The target is a globin domain-containing protein from Ascaridoidea roundworms, possibly a single domain of it: MHSMLSTIRGAIDLDASKINEQQSLTSKEKKTLQNHWPMMMECNPELFKKAWIRSAQRSTSIKKAFGMEENEDPEKNEQFMKLPLTIENFFKELIIDCECDERKIRPKCEQLGARHIDFSGRGFHSNFWDIFLVCMMEVIGECSMKCSENQKRVCVLAWNRLLNAVVKDMRAGYDNRRRSIGHRKSKQDE

The starting design is a 63-residue minibinder with three helices: MSFLDEVRKNIDKMTIDQLRYALWKLVVMFSQNPNMSPEEKKEFRKVIKKIIKAIEKLEKKEQ

In silico complex, binder last:
């Protein structure tokens, strides 16, 4: 039996193979996402809307970033409710048009991530993407799917790997842009 | 001791990379277990929420 310290080190230590596992899709997983997309959207037309609303319900900081009061119903905010279709179309582009190819996905995610710097003055934090990832995975786990339980488990894991890769690349783009702006501002002050 | 318990116990000692890895793993466990009891779901959500707050704290210190 492992000691408490050994168990902790083994359980929470980052490992290159485990990091790769969480962010890499196999060719079969990419095909699974592509093949299941039409069925998932047909059976769950409000998938992205549900995840988006749930994200705001779980974070007063997200509500604040959209100018909402803490107790405001996100569904009644017109500006906030314009985003689910945009988000859906973005993922359709990644899954269908890009075929989940990391080389095509990465620059799109980095660019989108960098564009979020425009919202940092309104209280945007990159952990908003972690909250969205959690809410997306909850909603995906709740989805109706016309497939076997085993196929659903593969699909859920593939979605999780895609979302993690997307959030990582978005964060990279955001952080790079933020550092670039900070450098220019420091130069201006001299 | 379960992975959830180990994370909960050690959140304050974890780096941002460790916190993001733990978040990923807990979310996979949560999403792939359709038979999780309401009590188990509540415990997973509590730890996930703590991880997100811990990440936020570390990012603010970076600034």

The site is mostly helical. On the target, it includes an N-terminal stretch with M4, T7, I8, I12 and L14, a helix running from S126 through D130, V134 and M137 to E138, and a later helix bearing V156, N160 and R171. The binder's first helix lies against the N-terminal stretch, its second reaches across the site, and its third follows the target from E138 back to S126.

All structures here are models, so every effect on binding is a prediction, not a measurement. Each round mutates the binder and compares the variant with the reference, the best design so far.

Round 1 tries L23Q, and what happens to predicted binding is that it stays put. The binder's L23, in helix 2, rests against target D130 and V134, whereas glutamine only grazes them. A few contacts elsewhere fade too, including the hydrogen bond from binder E59 to target S126. Leucine's hydrophobic contact seems dispensable at this partly polar spot. The starting design remains the reference.

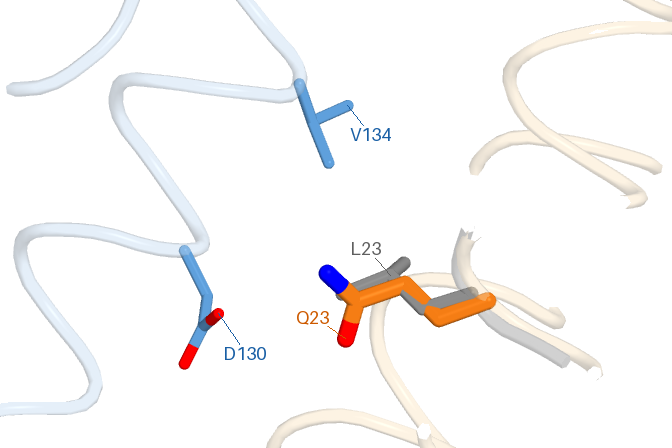
L23Q beside target D130 and V134, with the old side chain in gray, the new one in orange and target residues in blue. Each close-up shows one of several predicted models, with close polar atoms joined by dashes; a bond that most other predictions lack is treated as absent in the text.

The thing to know about R20N, in round 2, is that it greatly weakens the predicted interaction. The binder's R20, in helix 2, lies against target R171. Removing a positive charge so close to another might sound helpful, yet with asparagine the model finds no reliable placement for the binder. Arginine's reach, or its charge near the target's acidic D130, may matter more than the repulsion. R20 stays.

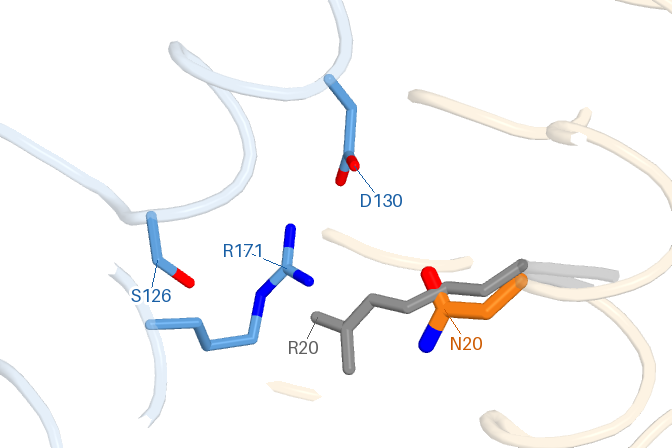
R20N laid onto the reference pose, with target S126, D130 and R171.

Round 3 sets L23Y against the reference, and the predicted advantage goes to the reference by a wide margin. Where leucine sits against target D130 and V134, tyrosine leaves the whole binding pose uncertain. Since glutamine is tolerated here, polarity is an unlikely culprit, and the bulk of a rigid ring is the more plausible one. The mutation is dropped.

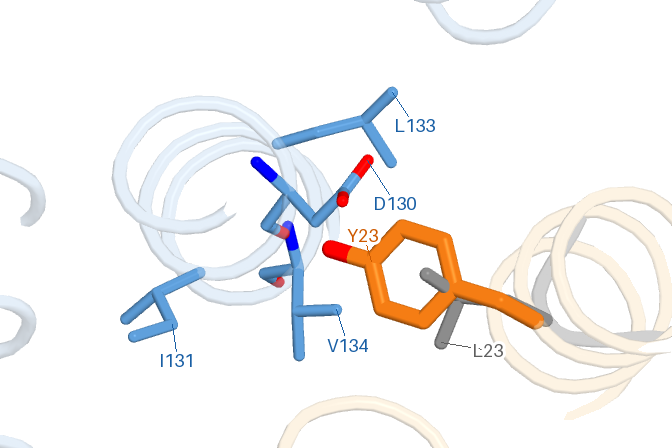
L23Y laid onto the reference pose, with target D130, I131, L133 and V134.

In round 4, V27S yields about the same predicted affinity. The binder's V27, in helix 2, touches target V134 and M137, while the smaller, polar serine keeps only M137. The contact with V134 apparently contributes little from this position. With nothing gained, valine is retained.

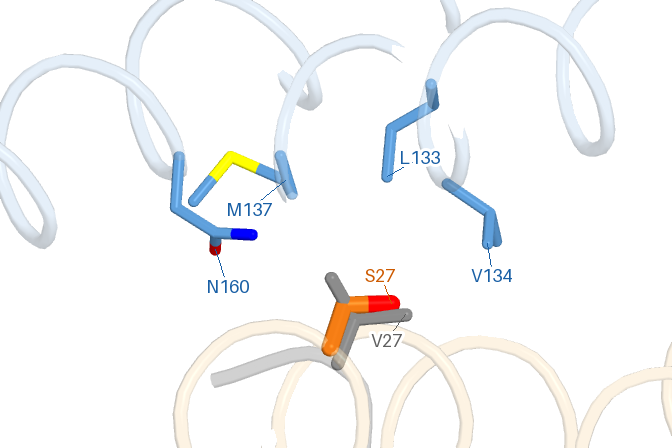
V27S near target L133, V134, M137 and N160.

The short version for Q18Y, in round 5, is likely worse binding. The binder's Q18, early in helix 2, leans on target L14. Tyrosine finds no lasting partner, and the binder adopts a different pose. A ring might be expected to suit a neighboring leucine, but it may not fit the space that slender glutamine occupies. Q18 is kept.

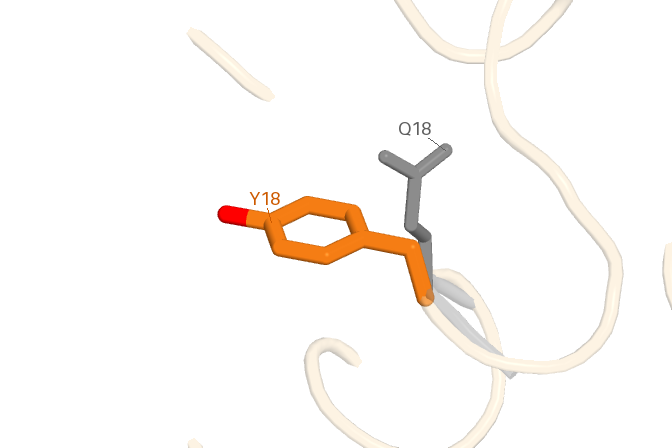
Q18Y with the old binder laid onto the new pose, where no target residue is close enough to be drawn.

A22L, when placed in the reference in round 6, shifts predicted binding favorably. Alanine at this helix 2 position makes no consistent contact, but leucine reaches target T7, I8 and A11. Binder helix 1 also engages further, with F3 meeting target M4 and I8, and E6 meeting target I8. The larger hydrophobic side chain probably fills a gap against this largely nonpolar stretch. The A22L variant becomes the reference.

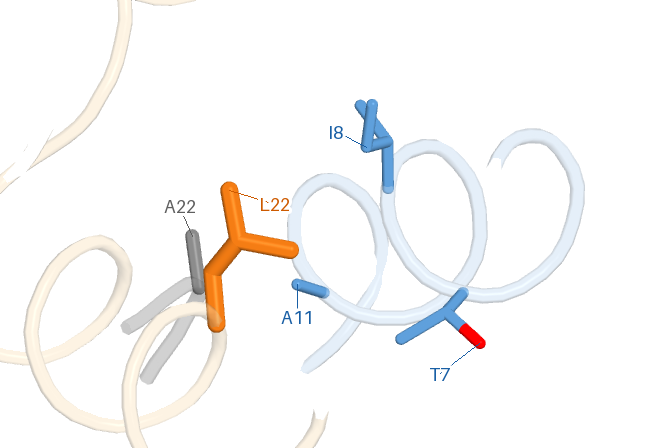
A22L with target T7, I8 and A11.

Round 7 combines W24G+Q32A+E59D, and predicted binding goes up. In binder helix 2, W24 lies against target Q22, N160 and N164 and hydrogen-bonds to N160, while glycine only brushes the two asparagines. Binder A32 keeps the contact with target V156 but lacks glutamine's hydrogen bond to the target R153 backbone.

In binder helix 3, D59 still hydrogen-bonds to target S126. It gives up glutamate's salt bridge with target R171, but also escapes the like charge of target D130. Relief of crowding or repulsion could help, though the mostly lost contacts do not explain the gain, and no single mutation can take credit. All three are carried forward.

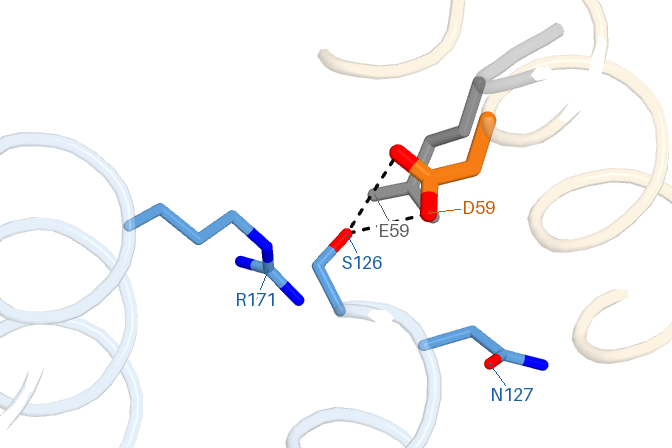
E59D with target S126, N127 and R171.

In round 8, Y21Q+L23F+L26I is expected to weaken the interaction severely. All three sit in binder helix 2. Y21 contacts target A11, L14 and I19 and hydrogen-bonds to target Q22, and glutamine retains only I19. Phenylalanine at 23 extends beyond target V134 to M137 and E138, while position 26 trades a faint touch on target M4 for contact with target I12.

The pose shifts, and binder Q18 loses its hydrogen bonds to the backbone of target I12 and L14. A new salt bridge from binder D17 to target R171 does not make up the difference. The ring at 23 recalls L23Y, but the blame cannot be divided. None of these mutations is kept.

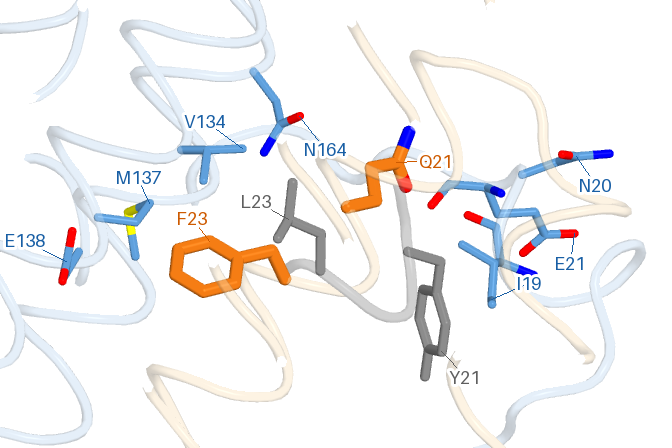
Y21Q and L23F with target residues including I19, V134, M137 and E138.

Round 9 compares E6D with the reference, and predicted binding is a tie. In binder helix 1, E6 lies along target L5 and I8, while the shorter aspartate just skims I8. Elsewhere, binder P34 meets target E149 and binder K60 meets target H125. Glutamate's hydrophobic contact seems either minor or offset by these additions. The reference is unchanged.

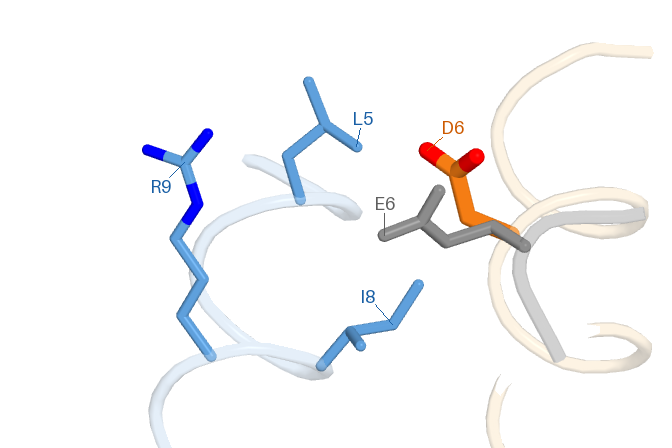
E6D near target L5, I8 and R9.

Round 10 takes Y21I to a loss in predicted affinity. The binder's tyrosine spans target A11, L14 and I19 and hydrogen-bonds to target Q22. Isoleucine holds none of these, and binder E6 also lets go of target L5 and I8. Hydrophobicity alone seems insufficient: tyrosine offers reach, a broad face for nonpolar neighbors and a polar tip. Y21 stays.

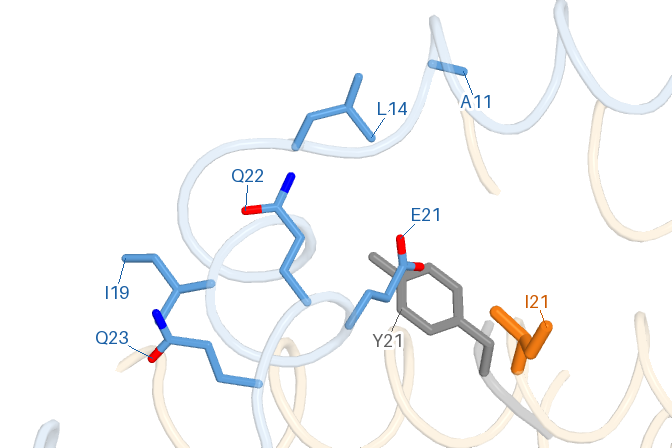
Y21I with target residues including A11, L14, I19 and Q22.

For E56Q in round 11, the short version is likely no change in binding. Glutamate and glutamine both rest against target N127 from binder helix 3. They are nearly the same shape and their partner is neutral, which suggests that the negative charge does little here. The reference keeps E56.

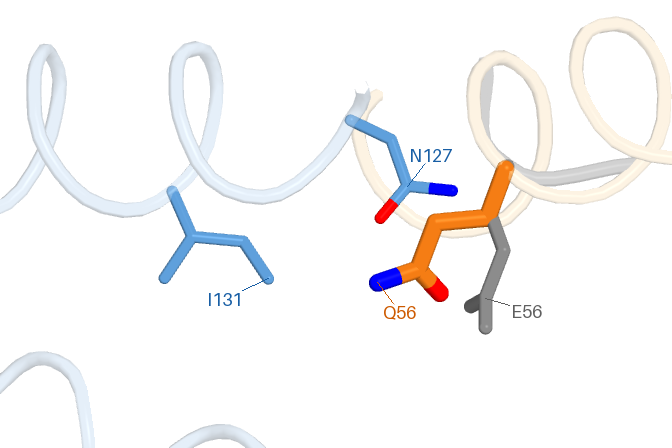
E56Q beside target N127 and I131.

Placed in the reference in round 12, I52L moves modeled binding in a favorable direction. From binder helix 3, isoleucine touches target I131, whereas leucine touches D130, I131 and V134. Leucine branches farther from the backbone, which probably lets the same volume spread better over the target helix. Binder Q18 and D59 also gain hydrogen bonds to the backbone of target A11 and S126, respectively. This variant is the new reference.

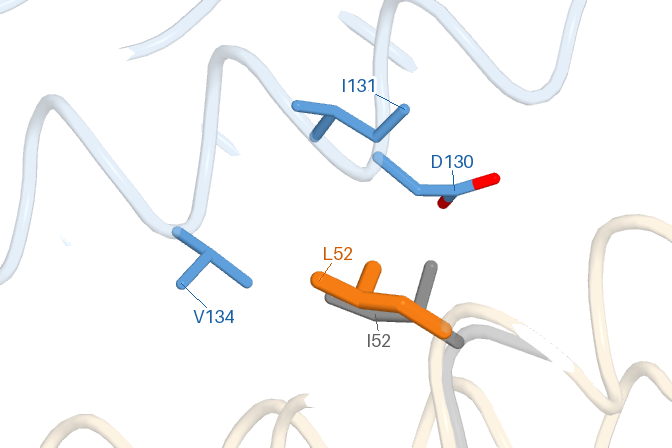
I52L with target D130, I131 and V134.

What happens with L23R, in round 13, is that predicted binding holds steady. Leucine now touches only target V134. Arginine keeps that contact, adds target L133, forms a salt bridge with target D130 and hydrogen-bonds to target N164, though binder S31 loses some contact with target M137. The cost of ordering a flexible side chain and stripping its water may cancel the gains. Position 23 evidently accepts length more readily than a ring, and leucine stays.

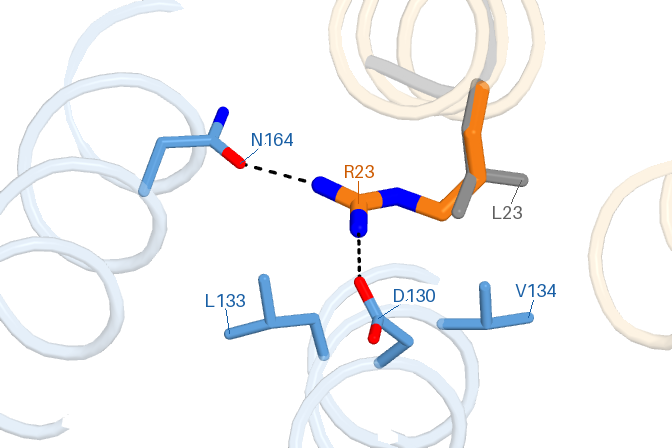
L23R with target D130, L133, V134 and N164.

The thing to know about round 14's S31Y is that it weakens the modeled interaction. The binder's S31, late in helix 2, nestles against target M137 and hydrogen-bonds to its backbone. Tyrosine touches target M137 and E138 but lacks that bond. Binder V27 loses target V134, and binder Q18 loses contacts with target A11 and I12, despite some gains nearby. The ring may be too large for so close an approach between helices. The variant is set aside.

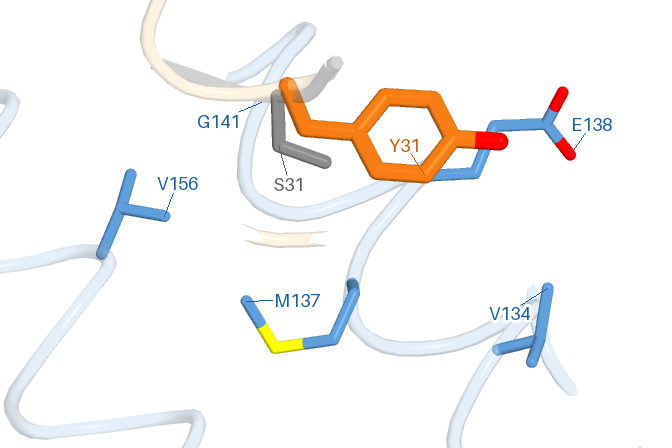
S31Y among target V134, M137, E138, G141 and V156.

In round 15, E6Q against the reference is a predicted draw. Glutamine makes only slight contact with target L5 and I8, where glutamate sits more firmly, and binder Q63 slips off target R178. Together with E6D, this suggests that neither the charge nor the exact length at binder position 6 is critical. E6 remains.

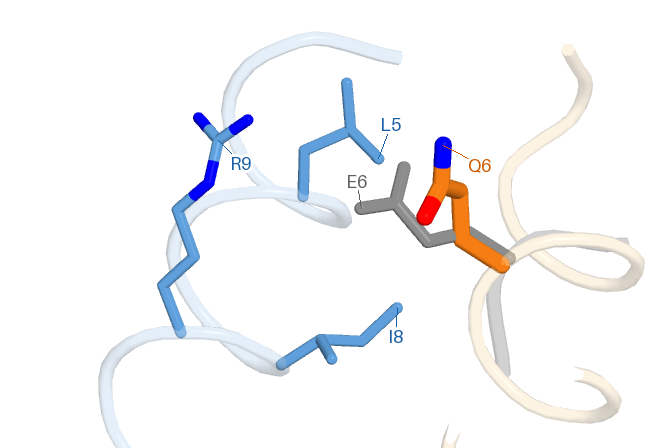
E6Q near target L5, I8 and R9.

Round 16 introduces F3V+V27A+S31I, with a large predicted loss of affinity. In binder helix 1, position 3 keeps target M4 but exchanges I8 for L5. In helix 2, alanine at 27 keeps target M137 and loses V134. Isoleucine at 31 gives up the backbone hydrogen bond and presses against target M137, G141 and V156, while its binder neighbors F30 and A32 lose target E138 and V156, respectively.

Crowding at 31 would agree with S31Y, and V27S makes a smaller residue at 27 a weaker suspect. Still, none of these mutations is tested alone. The reference stands.

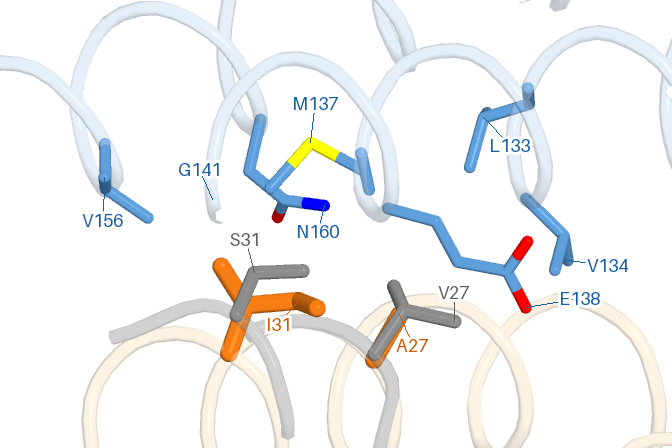
S31I and V27A with target residues including V134, M137, G141 and V156.

The short version for S31A, in round 17, is that binding is likely unchanged. Alanine keeps the contact with target M137 but cannot make serine's hydrogen bond to its backbone. That bond therefore looks dispensable, and size becomes the better explanation for the trouble with tyrosine, and perhaps isoleucine, at binder position 31. Serine is retained.

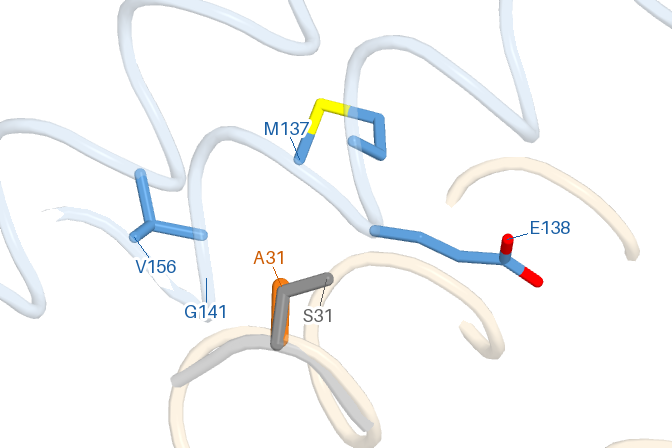
S31A near target M137, E138, G141 and V156.

L22M, when placed in the reference in round 18, leaves predicted binding where it was. In this reference, binder L22 has only light contact with target I8 and A11. Methionine settles against I8, while binder Y21 loses its hydrogen bond to target Q22. Either sizable hydrophobic side chain appears to serve, and leucine is kept.

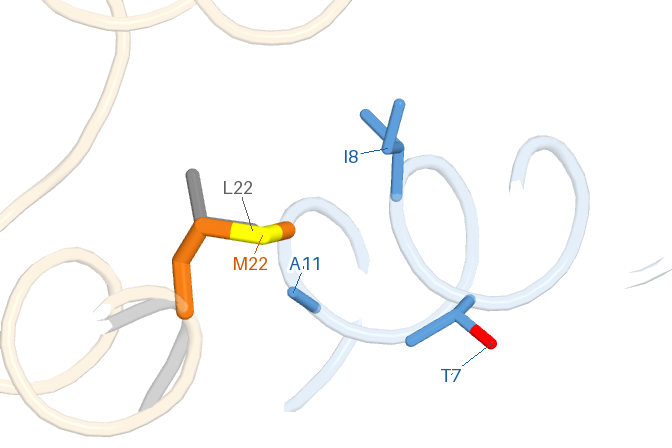
L22M with target T7, I8 and A11.

The best design overall is the round 12 variant, A22L+W24G+Q32A+I52L+E59D, which has a confidently modeled interface and is predicted to bind far better than the start: MSFLDEVRKNIDKMTIDQLRYLLGKLVVMFSANPNMSPEEKKEFRKVIKKILKAIEKLDKKEQ

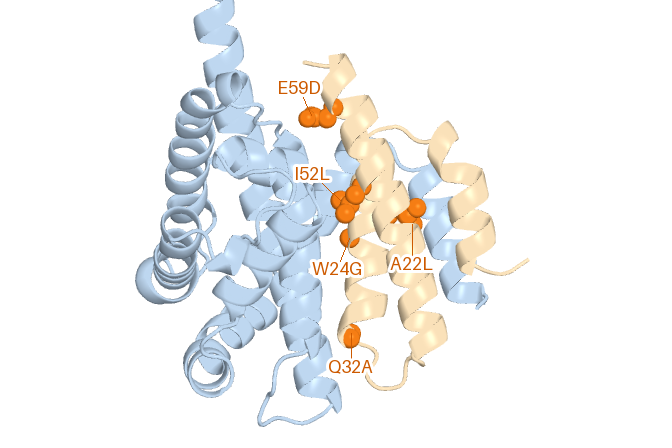
The whole final complex, with the target in pale blue, the binder in pale orange and side chains that differ from the start as orange spheres.

The predictions favor a binder that holds both the target's N-terminal stretch and its S126 to E138 helix. Against the first, they favor glutamine at binder position 18 for backbone hydrogen bonds to target A11 and I12, tyrosine at 21 to span target A11, L14, I19 and Q22, and leucine or methionine at 22 near target I8. Against the second, they favor leucine at 52 across target D130, I131 and V134, and serine or alanine at 31 beside target M137. Arginine is preferred at 20, where the final model shows a salt bridge to target D130 despite the nearby target R171. Glycine at 24, alanine at 32 and aspartate at 59 are supported only as a set.

Binder positions 6, 27 and 56 tolerate the modest single changes tried, and 23 accepts leucine, glutamine or arginine. The models argue against tyrosine at 18, 23 or 31, asparagine at 20 and isoleucine at 21. Throughout, they appear to reward side chains that fit the available space, and an extra contact or salt bridge does not by itself predict tighter binding.